Engineer: An arginine in a loop of gacX, a Rho GTPase-activating protein from Dictyostelium discoideum, marks the site this antibody Fv faces.

The target sequence is: STVEEVNIPLFLHNGFKYIIQHGLGIEGIFRIAGTKDKVKQLQMQLDKGENIDYDASKVDPVDLADLMKIYFRELPDCLLQSDQYDHFISLLTLDRLGQIQKLRELVSSLRPENREMLKQLIWFLGRIAVNSTTNKMSEENLGLVWGPNLLWKGGKAVSTTDMMELMAGAGKIKLIVTLLIEEQEHVF

The starting design is: VH: QVQLVQSGAEVKKPGASVKVSCKASGYTFTSYEMHWVRQAPGQGLEWMGWISPSNSWDYYNEKFKGKATMTSDTSASTAYMELSSLRSDDTAVYYCARGYDDNDAWFDYWGQGTTVTVSS VL: DIVMTQSPSTLSASVGDRVTITCKADENIESYLAWYQQKPGKAPKLLISDASKLQSGVPSRFSGSGSGTEFTLTISSLQPDDFATYFCQQYDSNPWTFGQGTKLEIK

Predicted starting complex, target first:
Amino acid sequence: STVEEVNIPLFLHNGFKYIIQHGLGIEGIFRIAGTKDKVKQLQMQLDKGENIDYDASKVDPVDLADLMKIYFRELPDCLLQSDQYDHFISLLTLDRLGQIQKLRELVSSLRPENREMLKQLIWFLGRIAVNSTTNKMSEENLGLVWGPNLLWKGGKAVSTTDMMELMAGAGKIKLIVTLLIEEQEHVF
Amino acid sequence: QVQLVQSGAEVKKPGASVKVSCKASGYTFTSYEMHWVRQAPGQGLEWMGWISPSNSWDYYNEKFKGKATMTSDTSASTAYMELSSLRSDDTAVYYCARGYDDNDAWFDYWGQGTTVTVSS
Amino acid sequence: DIVMTQSPSTLSASVGDRVTITCKADENIESYLAWYQQKPGKAPKLLISDASKLQSGVPSRFSGSGSGTEFTLTISSLQPDDFATYFCQQYDSNPWTFGQGTKLEIK
């Protein structure tokens, strides 16, 4: 289509637009906590299938930012697909050029709906990062916040060793998301 | 055991500055924000802000912007708070406190407190 | 800023008594409320999160209830170790704010 070839949820499409209009200057957007009861109310509207008019409701962009993170965190499987976790992590053993090439391959192999959603999310995060002198959300800071919302390993950590691997993996996932934002023009 | 140990009491004159330390042990320092809370004599508790040791991001209650500067040293597992241009109404006990989870601001572990007294 | 108001300011009671401390928020905070105990010269100690969730190691005589704008902390059978000041704290909306405290005196 002239706008989109693969669906993304309307609340995300309109939400990205709303935050670009009202939230690019907010210090710590996506990092600072929203008002929990308002975020819960927005989530209830979304769960009922209601179309949220962010302008009419005067939604706080920080609350919407939290709603977006919750949406991705609550997907049945993470956006980057948990069966690809080891492949994503392993790209960090490569030099920068190899990392970009491998990342392009991994992204192209995602399910089409996941790839389109990722592309639009990463574009949006790039818009926030361009304003990092004001909002303090550099590519690296966005990678830190968004990493746990976009990629996790299947199964649960049940041992002390597994907990240590999860903590170490968080730093690696941060780097992967940072790379997605920084190199999006070469990856998508 | 999670433990937060703060530096000792300070007596300062108006206009001076003070830097309070909070050494953490028993958990992964970079996994939690460190918050600072003050308690003026005979009064309640006020949240001041936090420092994120993982990337040195500091965030402040608007009331304390320009007064407090929060930093950390990950190699020493230590958080710091510096108060500048001290006034007598800055006299209080200052606590460091660990937030539960990333964004949660209820505090499961506290330092013992550092008394800062500002008098002429 | 959400204002948290506690009552009473001071409460005198005997060992074995049931005591109740009230905390009111000036805005709806749902259940995003914590209770702390503070003894003289010591840091606060977390007792309850999420209005009613008792923290590990806290005696079962402590309980919390409430939602919205009104919350209570109850000690079902007061013990000598419970002499302290109690604070509520909301974590629904930034900045996080505390009640002014309730001093519990044991006769």

How does the binder sit there?

Analyst: I'll write H: and L: for heavy and light chain residues, numbered sequentially along each chain, and leave target residues unprefixed. That arginine, R31, forms a salt bridge with H:E33 and rests against H:W50, while the light chain meets T35, K36, D37 and K40. Every structure and effect here comes from a computed prediction of the interface, not from measurement.

Engineer: The first step is H:W57H, in CDR-H2. What happens?

Analyst: Predicted affinity falls sharply. The tryptophan lies against M137 and N141, and with histidine the binder has no reliable placement. The smaller, more polar ring may cover that patch too poorly.

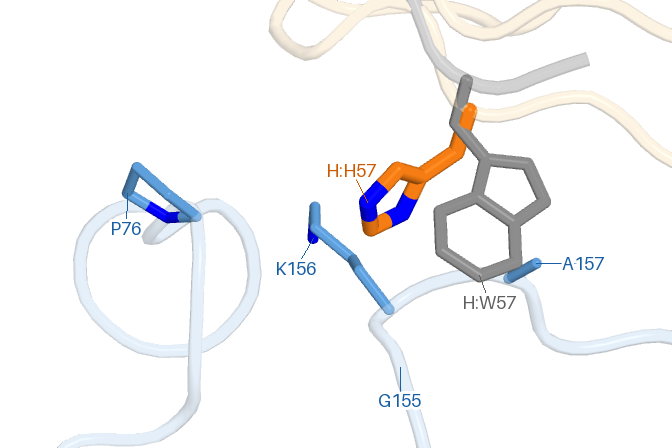
H:W57H near target P76, K156 and A157, with the old binder overlaid on the new pose, the old side chain gray, the new one orange and target residues blue. In every panel, a dashed line is a polar contact in that particular model; a bond that most other predictions lack is treated as absent in the text.

Engineer: And L:Y32D, in CDR-L1?

Analyst: It is a far poorer predicted binder. The tyrosine rests against K36. Aspartate could in principle pair with that lysine, but it gives up the ring's packing surface, and no dependable complex emerges.

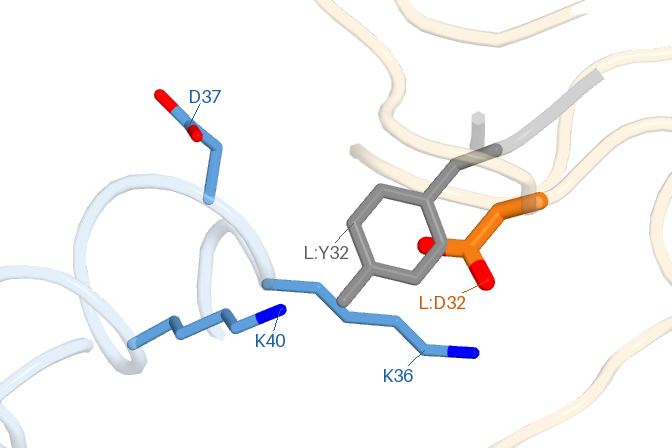
L:Y32D with target K36, D37 and K40.

Engineer: What does H:W57S do?

Analyst: Computed binding goes down steeply. Serine is probably too short to replace the tryptophan against M137 and N141, though the pose is too uncertain to show its contacts.

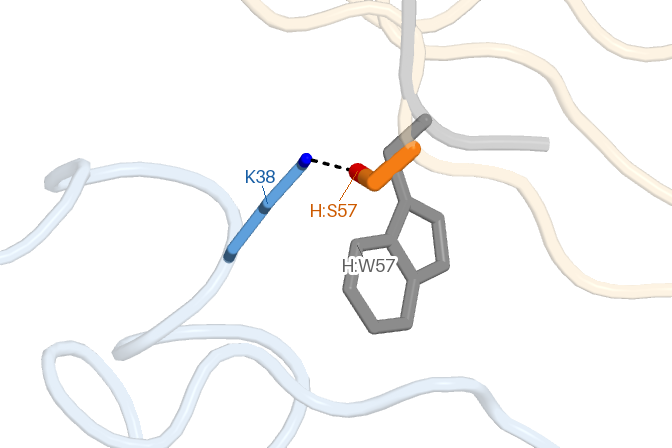
H:W57S near target K38, with the old binder laid over the new pose.

Engineer: How about H:W57Y?

Analyst: Predicted affinity rises, and this becomes the baseline. In place of the packing against M137 and N141, tyrosine lies against R31 and K136 and hydrogen bonds to the G28 backbone. Set beside histidine and serine, that suggests the position suits a sizeable aromatic ring, with a hydroxyl helping against the target's loops.

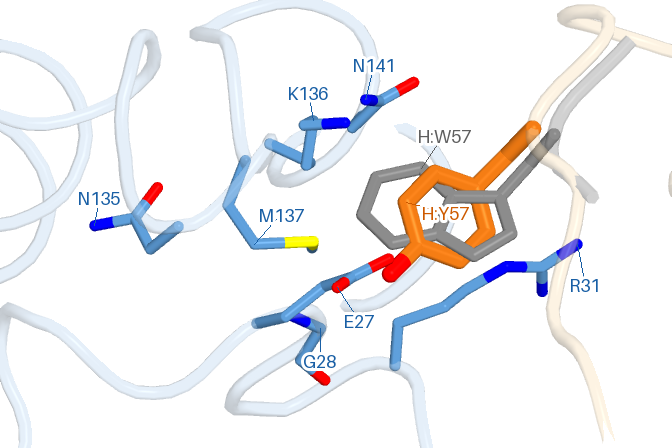
H:W57Y among target G28, R31, K136, M137 and N141.

Engineer: What comes of L:S93G, in CDR-L3?

Analyst: The modelled interaction gets much weaker. Serine touches T35 and hydrogen bonds to it, whereas the glycine variant cannot be placed with confidence. Losing that bond, loosening the loop, or both could be responsible.

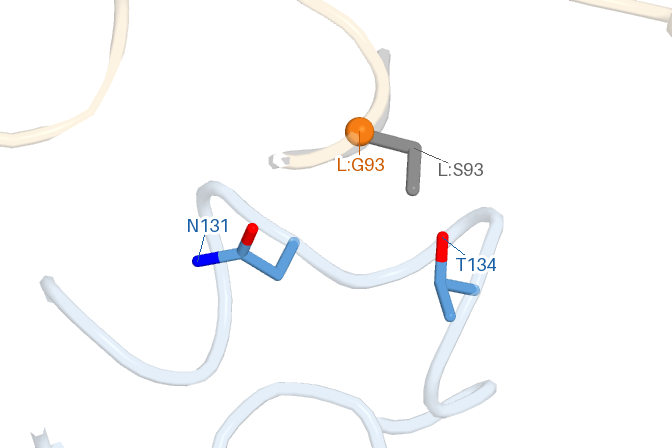
L:S93G near target N131 and T134, with the old binder superimposed on the new pose.

Engineer: Back in CDR-H2, what about H:D58H?

Analyst: Predicted affinity falls a long way. The aspartate only grazes E27, and the histidine variant has no trustworthy pose, so the contacts don't explain the drop.

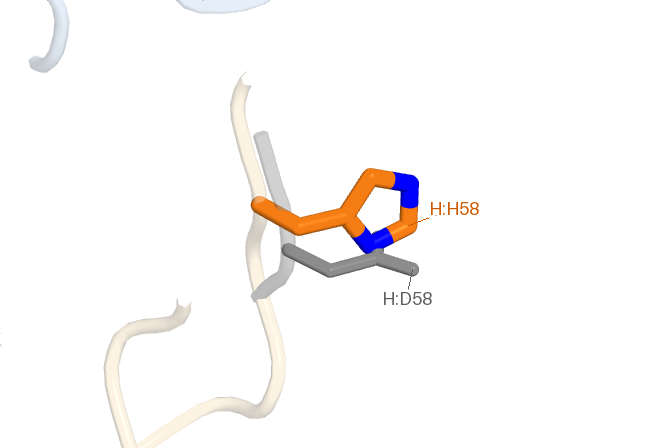
H:D58H, with no target residue near enough to draw.

Engineer: How does L:Y32W fare?

Analyst: Computed binding goes far down. Tyrosine's contact with K36 gives way to an uncertain placement of the binder. An aromatic ring alone is apparently not enough, and tryptophan may be too bulky.

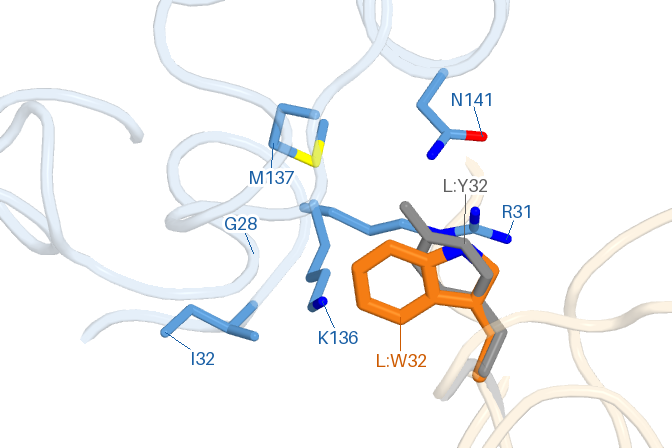
L:Y32W near target R31, I32 and M137, with the old binder overlaid on the new pose.

Engineer: And L:Y32H?

Analyst: This too is a much poorer predicted binder. No reliable pose shows whether histidine can take over the packing against K36. The baseline still carries only H:W57Y.

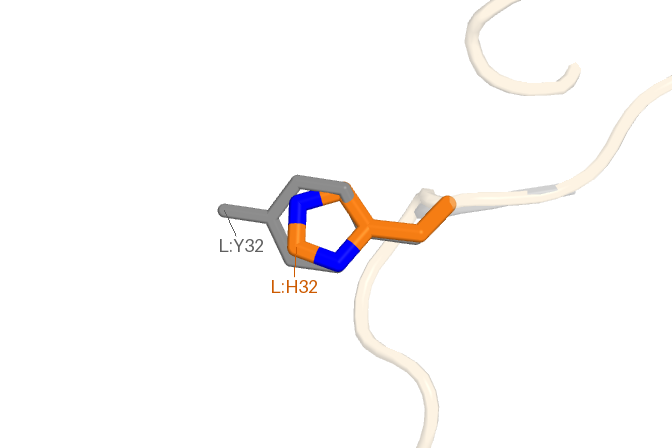
L:Y32H, with the old binder laid over the new pose and no target residue within drawing range.

Engineer: What does the swap H:N55D do in CDR-H2?

Analyst: The modelled interaction gets much stronger, making this the new baseline. Asparagine hydrogen bonds to N141, while aspartate forms a salt bridge with R31 and touches L144. H:E33 loses its own bridge to R31, and H:Y57 gains packing against N141 and a hydrogen bond to the K136 backbone. The new charge plausibly gives the arginine a better placed partner and settles the loop.

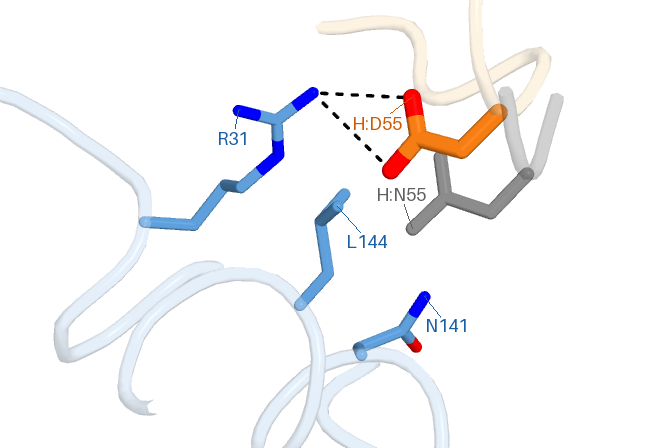
H:N55D with target R31, N141 and L144.

Engineer: This step pairs H:W50Q, in CDR-H2, with L:Y32H. What is the result?

Analyst: Predicted affinity is about level, so neither is kept. The tryptophan's packing against R31 becomes a glancing touch of glutamine on I32, and histidine maintains the contact with K36. H:Y100 picks up D162 and E165, but other contacts go, including the bridge from L:E30 to K40. Histidine may be tolerated now because H:D55 anchors the complex, though no variant separates that from an effect of H:W50Q.

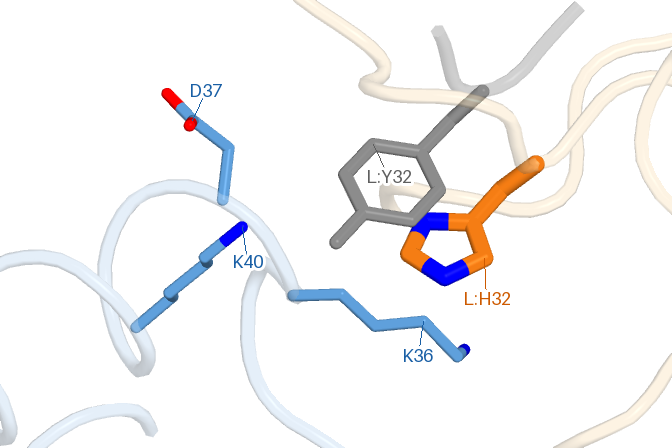
L:Y32H with target K36, D37 and K40.

Engineer: What about H:S52Q in CDR-H2 together with L:E30D in CDR-L1?

Analyst: Computed binding goes up, and both join the baseline. Serine's hydrogen bond to R31 is lost, with glutamine only brushing it. The shorter acid at L:30 keeps the salt bridge to K40 and stays against the like-charged D37. L:N28 gains a hydrogen bond to D37, while H:W50 comes off R31 and H:D55 off L144. The new bond may help, but neither swap can be credited alone.

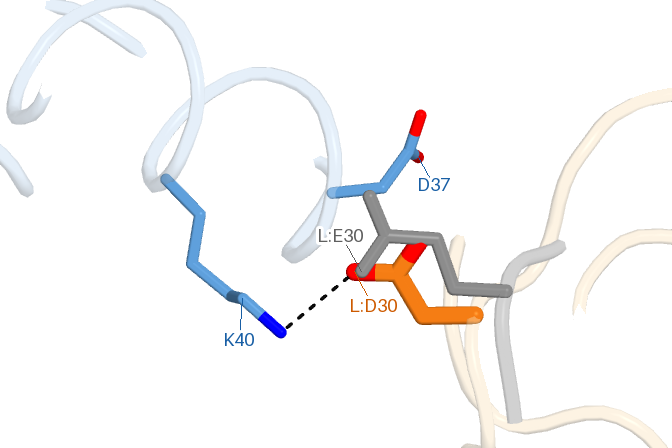
L:E30D with target D37 and K40.

Engineer: How does L:Y32R compare with that baseline?

Analyst: It is a poorer predicted binder. Arginine lies against K36 as tyrosine does, but brings a positive charge beside the lysine, a likely cost. Despite some new packing elsewhere, L:N28 loses its hydrogen bond to D37 and H:Y59 leaves E27.

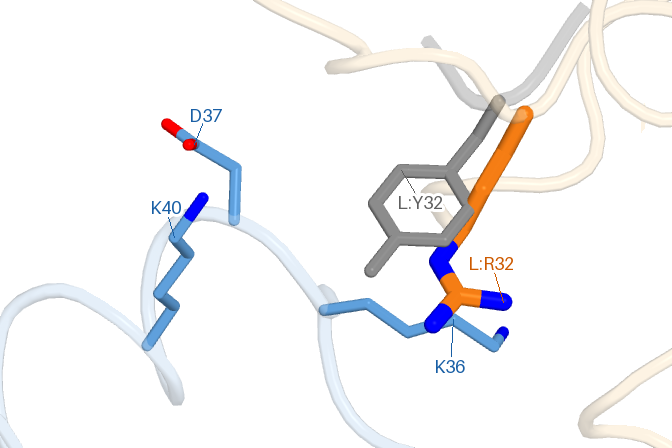
L:Y32R beside target K36, D37 and K40.

Engineer: And H:N103W, in CDR-H3?

Analyst: Computed binding hardly moves, and the baseline stands. Asparagine scarcely reaches A33 and K36, whereas tryptophan presses against K36 and V39 and makes a backbone hydrogen bond to K36. The contacts don't reveal why that brings no gain.

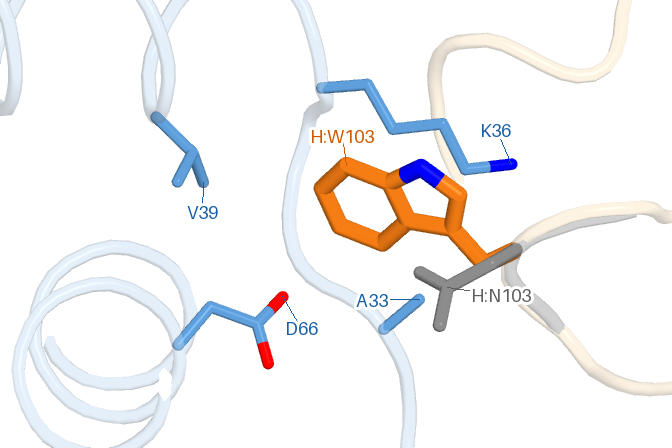
H:N103W with target A33, K36, V39 and D66.

Engineer: What happens with L:Y32E plus L:Y91D, in CDR-L3?

Analyst: The modelled interaction is essentially unchanged, so neither carries forward. Both acids form salt bridges with K36, while L:32 keeps its packing and L:91 its backbone hydrogen bond there. Another backbone bond to K36 shifts from H:D102 to H:N103. The cost of stripping water from the charges may cancel their attraction.

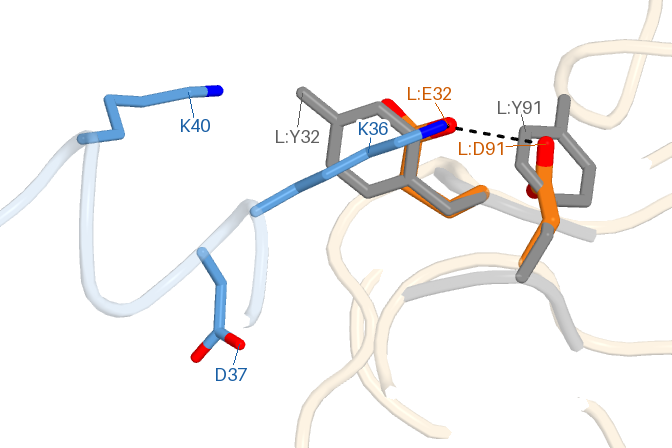
L:Y32E and L:Y91D with target K36, D37 and K40.

Engineer: Which design ranks highest overall?

Analyst: The one carrying H:S52Q, H:N55D, H:W57Y and L:E30D, a far better predicted binder than the start, with a confidently modelled interface.

Its sequence is: VH: QVQLVQSGAEVKKPGASVKVSCKASGYTFTSYEMHWVRQAPGQGLEWMGWIQPSDSYDYYNEKFKGKATMTSDTSASTAYMELSSLRSDDTAVYYCARGYDDNDAWFDYWGQGTTVTVSS VL: DIVMTQSPSTLSASVGDRVTITCKADENIDSYLAWYQQKPGKAPKLLISDASKLQSGVPSRFSGSGSGTEFTLTISSLQPDDFATYFCQQYDSNPWTFGQGTKLEIK

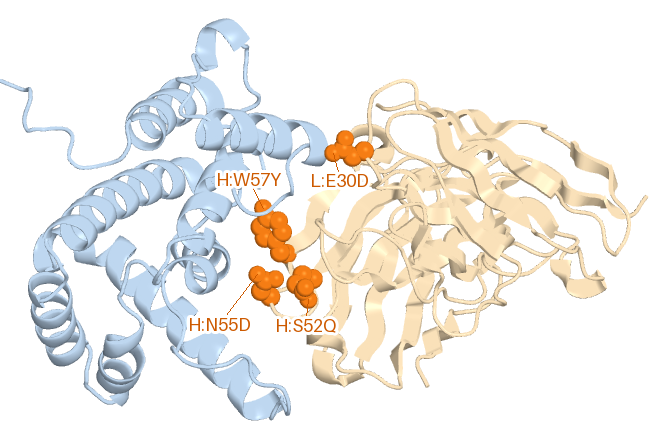
The whole final complex, with the target pale blue, the binder pale orange and side chains that differ from the start as orange spheres.

Engineer: So what does this target want from a binder?

Analyst: The predictions favor an aspartate at H:55 to pair with R31, and a tyrosine at H:57 to lie across R31, K136, M137 and N141. They also favor keeping H:D58, which bridges to K136 in the final complex. On the light chain, they support a serine at L:93 for T35, an acid at L:30 for K40 and a tyrosine at L:32 against K36.

They argue against histidine or serine at H:57, histidine at H:58 and glycine at L:93. Every lone swap tried at L:32 lowers predicted affinity, and histidine or glutamate only breaks even alongside another swap on a later baseline. Extra bulk or salt bridges around K36 bring no computed gain, so the clearest preference is for matched charge and aromatic packing around R31.